Sequence changes in a minibinder against a Streptomyces HNH nuclease domain-containing protein

The target is a Streptomyces HNH nuclease domain-containing protein, possibly a single domain of it.

Target sequence: MGGVSFAPVPDFPRYTVCSDGTLYGWKYARPLKPKRDAGGYLQVDLADRGRRRSVRMHTIVLEAFVGVRPDGREAAHLDGNPTNNDVSNLAWVTHAENIAHRAAHGTKVRGERFWSARLTSDKVRELRRRHTAGESAQSMADEFGVSRHSAWKAATGRSWKHVQ

Starting binder sequence: MDEEAEIALGIIAGSLLKLALEFIKDVKNSEKAKKLIEIAIRIMGEAEKEFLEEYRKKGQAEKQAEKVLAKYAKKLEKELREELKKD

Predicted structure:
């Protein structure tokens, strides 16, 4: 296993994608230059055998090395940098996970632990006590290793309604 | 370009890329791996150009694709082996 891997782009076999986010076209032995879209994402236009596709680089990399996008999932940059399309920095995540990750990116968050955090009934009871005492959802989210949204929903009773 | 020629070009490109990836799979140095893939992409382009010329002259997309693929698979293997010998 080398430092990088290569694969054909699905349905566009004249294009080759590298695991570090580099894309090669069918005529040139040098990388294509993606364009930056309004959201800061790198985007390319693929054309092969009459097929055309305008698509973000993160999607191409994930489809080639990980697989087809699962239902209800979207591509995410784990470090929050929309131009870092190394496959190790990409994942198929739920919309809720992606929103929580983007909201937390402006603070120091260790990405690998952020996605694995879970609440328990005891943590929810503690969250509610601290919320009633005036502590912010973001402060509690950071401490309990959950997203701010999950902490807020639990603290306000919008989730975990069976816990008292 | 007609559908028969497009299918043949896809087969040529896919087959040559697959061959190249067998040479690259154990290469640990990323700059070397990129040099090898760039050789392969160049050879794929050469194969496409020759296929289109032969197909335009003679038709018979499948027959021309088989000939071009055989020729360029051999060239690809030779050039990749030569590059792998460099240190």
């Amino acid at each position: 296993m080398g430092g990088v891997s290569f694969a054909p782009v699905p349905d566009f076999p004249r294009y080759t994608v590298c695991s570090d986010g580099t894309l090669y076209g069918w005529k040139y032995a040098r990388p294509l230059k993606p364009k930056r879209d309004a959201g800061g994402y790198l985007q390319v236009d693929l054309a092969d055998r009459g097929r055309r596709r305008s698509v973000r680089m993160h999607t191409i990399v994930l489809e080639a090395f990980v697989g087809v996008r699962p239902d209800g999932r979207e591509a995410a940059h784990l470090d929050g940098n929309p131009t870092n399309n190394d496959v190790s920095n990409l994942a198929w995540v739920t919309h809720a996970e992606n929103i929580a990750h983007r909201a937390a990116h402006g603070t120091k968050v260790r990405g690998e632990r952020f996605w694995s955090a879970r609440l328990t009934s005891d943590k929810v009871r503690e969250l509610r006590r601290r919320h009633t005492a005036g502590e912010s959802a973001q402060s509690m989210a950071d401490e309990f290793g959950v997203s701010r949204h999950s902490a807020w929903k639990a603290a306000t009773g919008r989730s975990w309604k069976h816990v008292q | 370009m007609d559908e028969e020629a497009e299918i043949a070009l896809g087969i040529i490109a896919g087959s040559l890329l697959k061959l190249a990836l067998e040479f690259i799979k154990d290469v640990k140095n990323s700059e070397k791996a990129k040099k090898l893939i760039e050789i392969a992409i160049r050879i794929m382009g050469e194969a496409e150009k020759e296929f289109l010329e032969e197909y335009r002259k003679k038709g018979q997309a499948e027959k021309q694709a088989e000939k071009v693929l055989a020729k360029y698979a051999k060239k690809l293997e030779k050039e990749l082996r030569e590059e792998l010998k460099k240190d």

All structures and outcomes are computational predictions, and none has been checked by experiment.

(1) Ile37Tyr scores below the starting design, which remains the parent, the best design so far. In binder helix 2, Ile37 rests against target Phe6, Thr16 and Tyr24. The mutant cannot be placed reliably, so a poor fit of the bulky ring is only a possible explanation.

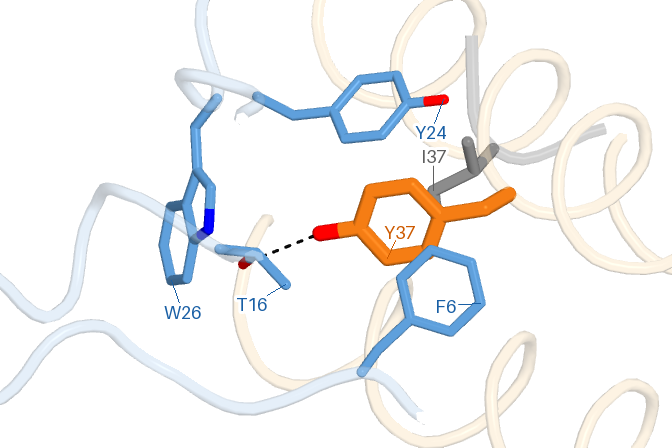
Ile37Tyr with target Phe6, Thr16, Tyr24 and Trp26 (old side chain gray, new orange, target blue). Throughout, dashed lines are the polar contacts of just the one model drawn; the text counts only contacts that most of the models share.

(2) Ile37Met is predicted to bind more tightly and becomes the parent. Methionine keeps only target Phe6 among the partners of isoleucine. The contacts do not explain the gain, although a flexible, unbranched chain may settle more easily against that ring.

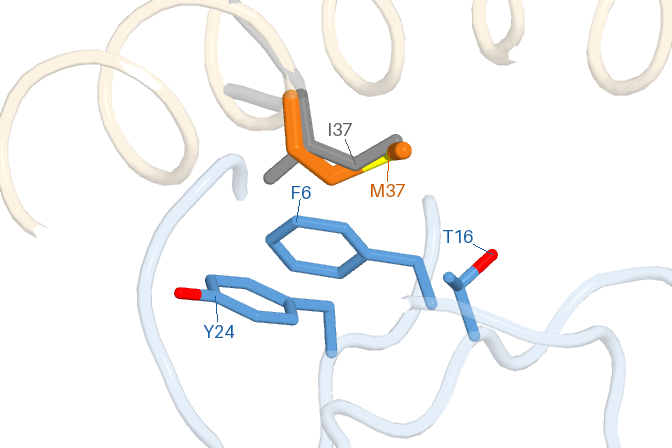
Ile37Met with target Phe6, Thr16 and Tyr24.

(3) Glu38Ala is disfavored by the calculation. Glu38, in helix 2, lies against target Tyr24, whereas alanine only grazes target Ala29. A methyl group is probably too short to cover the tyrosine.

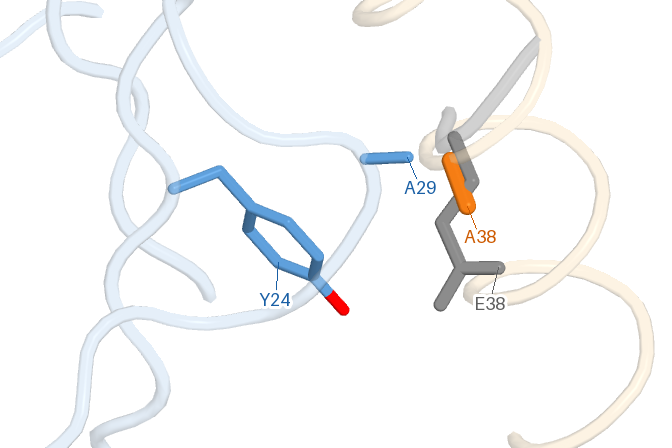
Glu38Ala with target Tyr24 and Ala29.

(4) Ile41Val scores level with the parent and is not kept. Both side chains reach from helix 2 to target Tyr24 and Trp26, suggesting that the smaller hydrophobic residue suffices. Binder Lys34 and Met37 pick up target Thr22 and Tyr24, respectively, without net benefit.

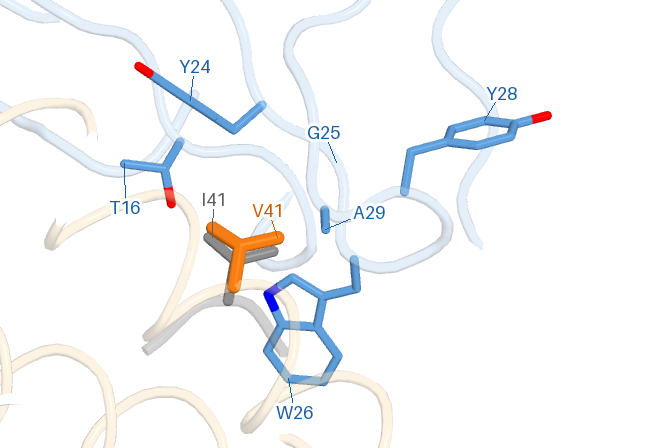
Ile41Val with target Thr16, Tyr24, Trp26 and Ala29.

(5) Glu6Arg+Leu17Ala+Leu21Phe, all in helix 1, is predicted to impair binding. Arginine removes a negative charge near target Asp48 but largely loses contact with target Arg49, perhaps through repulsion. Ala17 gives up target Pro8, while Phe21 extends the contact at position 21 from target Phe6 to Ala7, Pro8 and Thr16 as well. The individual effects cannot be separated.

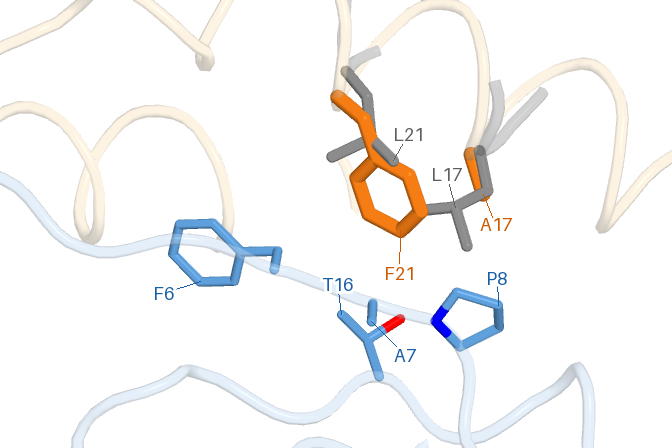
Leu17Ala+Leu21Phe with target Phe6, Ala7, Pro8 and Thr16.

(6) Asp26Leu scores below the parent. This binder loop position has no stable contact with the target in either form, and binder Met37 gains target Tyr24, so the contacts leave the loss unexplained. Aspartate may simply suit the loop better.

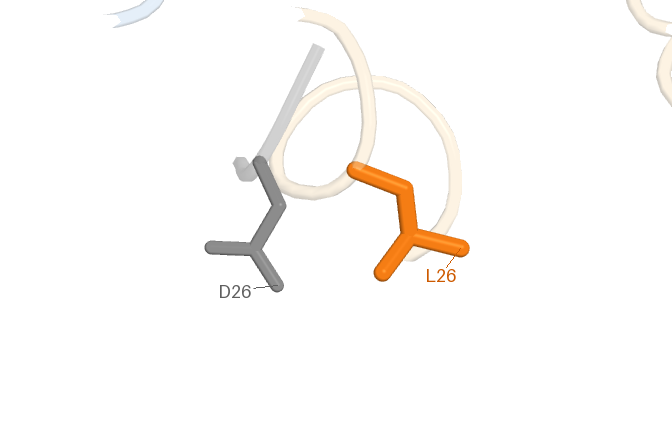
Asp26Leu, with no target residue near enough to show.

(7) Met37His is predicted to bind more weakly. Histidine retains target Phe6, adds Tyr24 and forms a hydrogen bond with Thr16. The added contacts may not repay the cost of placing a rigid, polar ring between aromatic side chains.

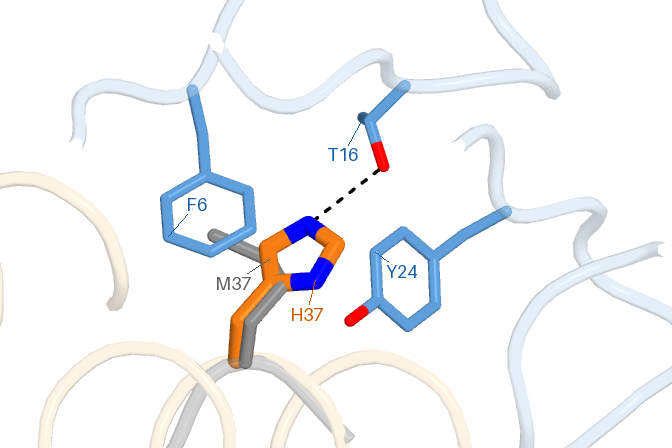
Met37His with target Phe6, Thr16 and Tyr24.

(8) Glu38Leu leaves predicted binding essentially unchanged, and glutamate stays. Leucine still covers target Tyr24, although binder Leu21 loses target Phe6. Taken with the alanine mutant, this suggests that reaching the tyrosine matters more than carrying a charge.

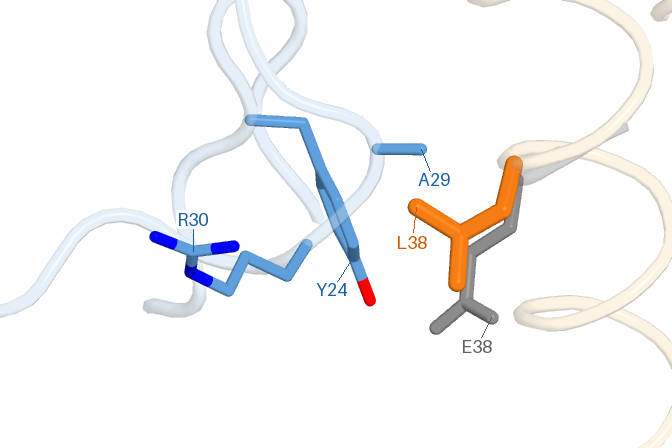
Glu38Leu with target Tyr24, Ala29 and Arg30.

(9) Gln60Met+Tyr72Leu is favored by the calculation, and both changes are carried forward. Neither position 60, in a loop, nor position 72, in helix 3, steadily engages the target before or after. Binder Met37 gains target Tyr24, but it also does so in mutants that bring no benefit. An indirect effect through the binder's fold is plausible and cannot be assigned to either change.

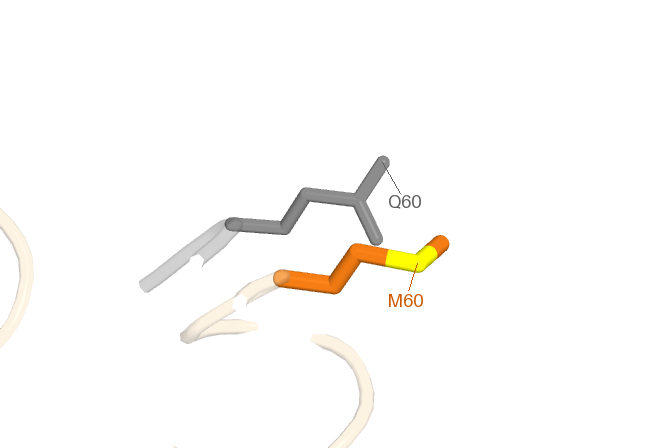
Gln60Met, with no target residue near enough to show.

(10) Ser30Thr scores about the same as the parent and is set aside. Either residue sits against target Val4 from the start of helix 2. Elsewhere, binder Ala33 loses target Phe6 and binder Met37 loses target Tyr24, at no evident cost.

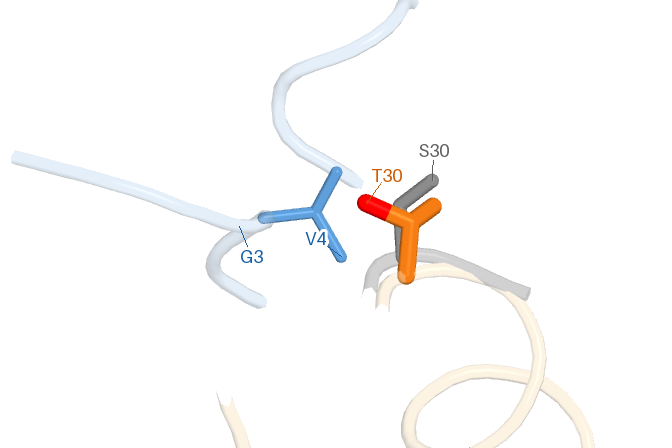
Ser30Thr with target Gly3 and Val4.

(11) Glu48Lys is predicted to impair binding. Glu48, in helix 2, forms a salt bridge with target Arg14 and leans on Trp26, whereas lysine merely brushes target Lys27. Binder Glu6 takes up Arg14, but binder Leu17, Ala33 and Met37 lose target Pro8, Phe6 and Thr16, respectively. A positive charge appears ill suited to this basic patch.

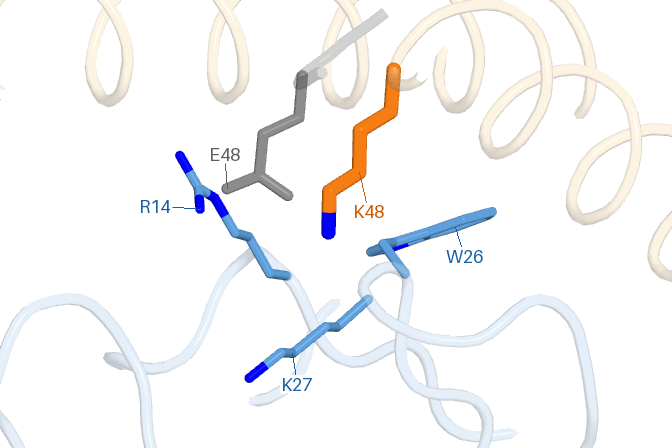
Glu48Lys with target Arg14, Trp26 and Lys27.

(12) Leu17Phe scores above the parent and replaces it. Where leucine meets only target Pro8, phenylalanine spreads from helix 1 across Phe6, Ala7, Pro8 and Thr16, probably covering this largely nonpolar strand surface more fully. Binder Lys34 gains target Phe6, and binder Glu38 gains target Ala29 and a hydrogen bond to Tyr24. Binder Leu21, Met37 and Met44 release target Phe6, Tyr24 and Trp26, respectively.

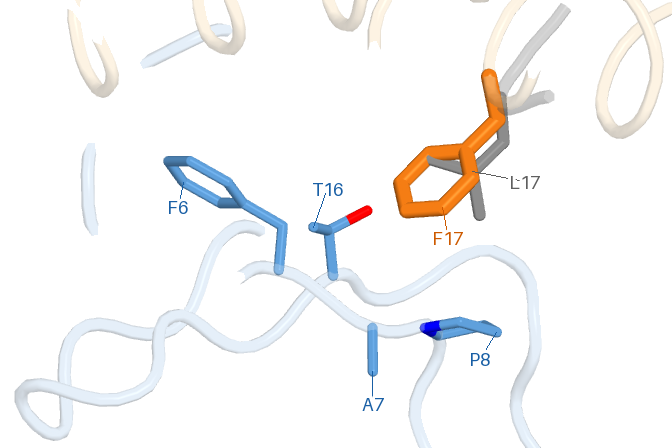
Leu17Phe with target Phe6, Ala7, Pro8 and Thr16.

(13) Asn29Asp+Ser30Thr+Ile43Tyr is predicted to improve binding and becomes the parent. Thr30 keeps target Val4 and exchanges contact with Gly3 for a hydrogen bond to the Gly2 backbone. Binder loop residue 29 now skims target Gly2, while position 43 in helix 2 stays off the interface. Binder Leu9 and Met44 gain target Trp26, but binder Phe17 and Ala33 lose target Thr16 and Phe6, and binder Lys28 loses its backbone hydrogen bond to target Gly3. Ser30Thr alone is neutral in an earlier parent, so the gain may depend on the other changes or on the combination.

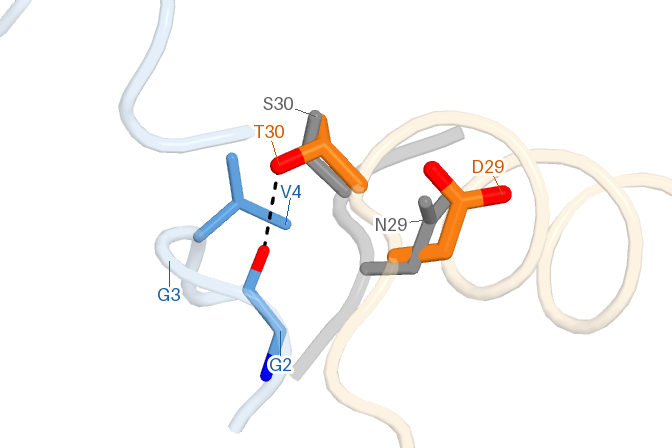
Asn29Asp+Ser30Thr with target Gly2, Gly3 and Val4.

(14) Ile11Val+Glu46Lys is neither favored nor disfavored, and the parent stands. These positions, in helices 1 and 2, make no lasting contact with the target in either design.

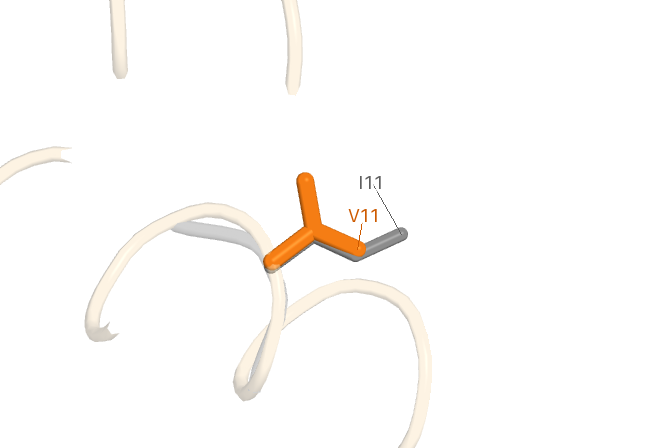
Ile11Val, with no target residue near enough to show.

(15) Glu46Lys alone scores level with the parent and is not kept. Unlike Glu48, this binder glutamate has no partner on the target, which may explain why charge reversal is tolerated.

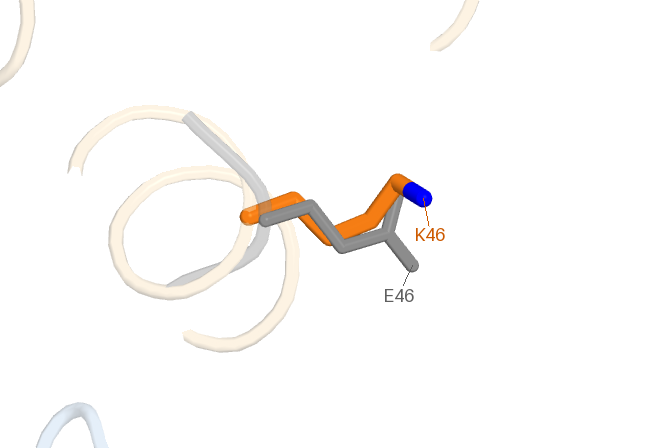
Glu46Lys, with no target residue near enough to show.

(16) Phe17Leu+Met37Phe is predicted to bind much more weakly. Leu17 abandons target Phe6 and Ala7 and scarcely reaches Pro8, while Phe37 contacts target Phe6, Thr16 and Tyr24. Binder Leu21 regains target Phe6, but binder Lys34 loses target Phe6 and Thr22, and binder Ile41 loses target Thr16. Undoing the favorable change at position 17 probably contributes, and a ring at 37 may displace its neighbors, though their shares are unresolved.

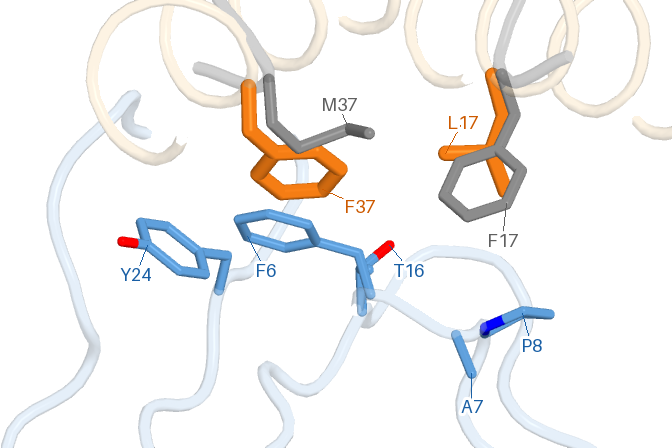
Phe17Leu+Met37Phe with target Phe6, Ala7, Pro8, Thr16 and Tyr24.

(17) Lys75Glu makes no appreciable difference to predicted binding, and lysine is retained. Neither residue at this helix 3 position holds a contact with the target, consistent with its indifference to charge.

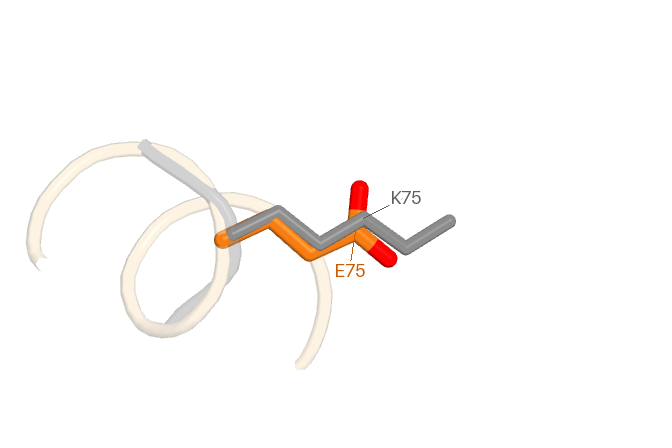
Lys75Glu, with no target residue near enough to show.

(18) Val27Tyr+Ile41Phe+Glu48Trp scores far below the parent. In the parent, loop residue Val27 shares a backbone hydrogen bond with target Gly2, Ile41 nestles among target Thr16, Tyr24, Trp26 and Ala29, and Glu48 pairs with target Arg14. The mutant has no dependable binding geometry, so its contacts are unknown. Crowding by the aromatic rings and removal of the salt bridge are plausible causes, but no single change can be blamed.

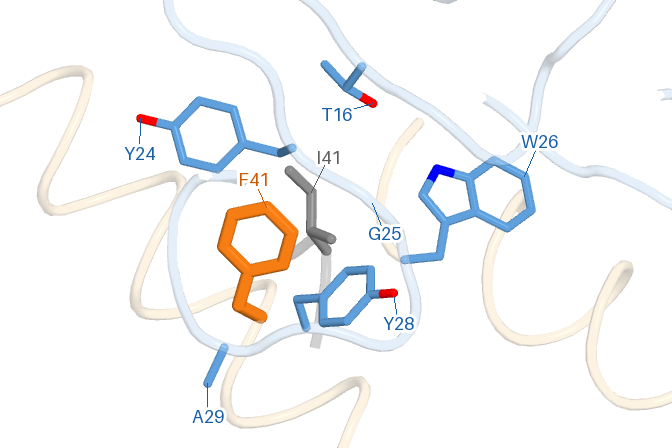
Ile41Phe with target Thr16, Tyr24, Trp26 and Ala29.

The best design is mutant 13, which carries Leu17Phe+Asn29Asp+Ser30Thr+Ile37Met+Ile43Tyr+Gln60Met+Tyr72Leu. It scores far above the starting design, and its interface is predicted with confidence.

Final binder sequence: MDEEAEIALGIIAGSLFKLALEFIKDVKDTEKAKKLMEIAIRYMGEAEKEFLEEYRKKGMAEKQAEKVLAKLAKKLEKELREELKKD

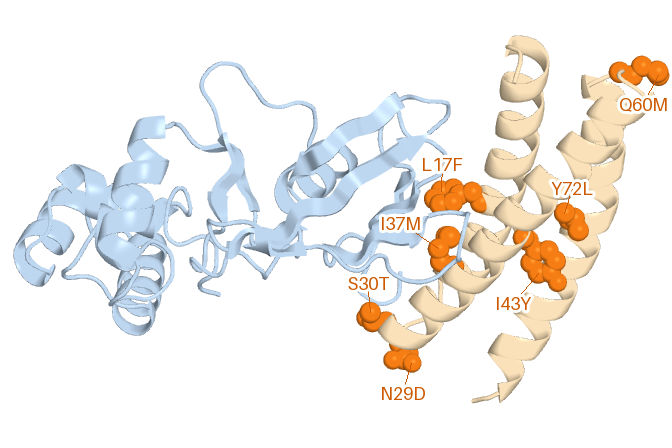
The final complex, with the target pale blue, the binder pale orange and side chains that differ from the start as orange spheres.

The predictions favor a binder that covers the target's nonpolar surface around Phe6, Pro8, Tyr24 and Trp26. Binder position 17 does better with phenylalanine than with leucine over target Phe6, Ala7 and Pro8. Position 37 prefers flexible methionine, which joins binder Ile24 on target Phe6. Position 38 appears to need enough length to reach target Tyr24, as glutamate or leucine provides, and position 41 accepts isoleucine or valine. Binder Leu9, Ala13 and Met44 supply further nonpolar cover for target Trp26.

Around this center, the favored design matches the target's charges: binder Glu48 pairs with target Arg14, binder Glu6 with target Arg14 and Arg49, and binder Lys34 with target Asp20. Binder Val27 and Thr30 hold the backbone of target Gly2 through hydrogen bonds. The calculation disfavors tyrosine or histidine at binder position 37, alanine at 38, lysine at 48 and leucine at 26. It most strongly disfavors leucine at 17 combined with phenylalanine at 37, and aromatic residues placed together at 27, 41 and 48.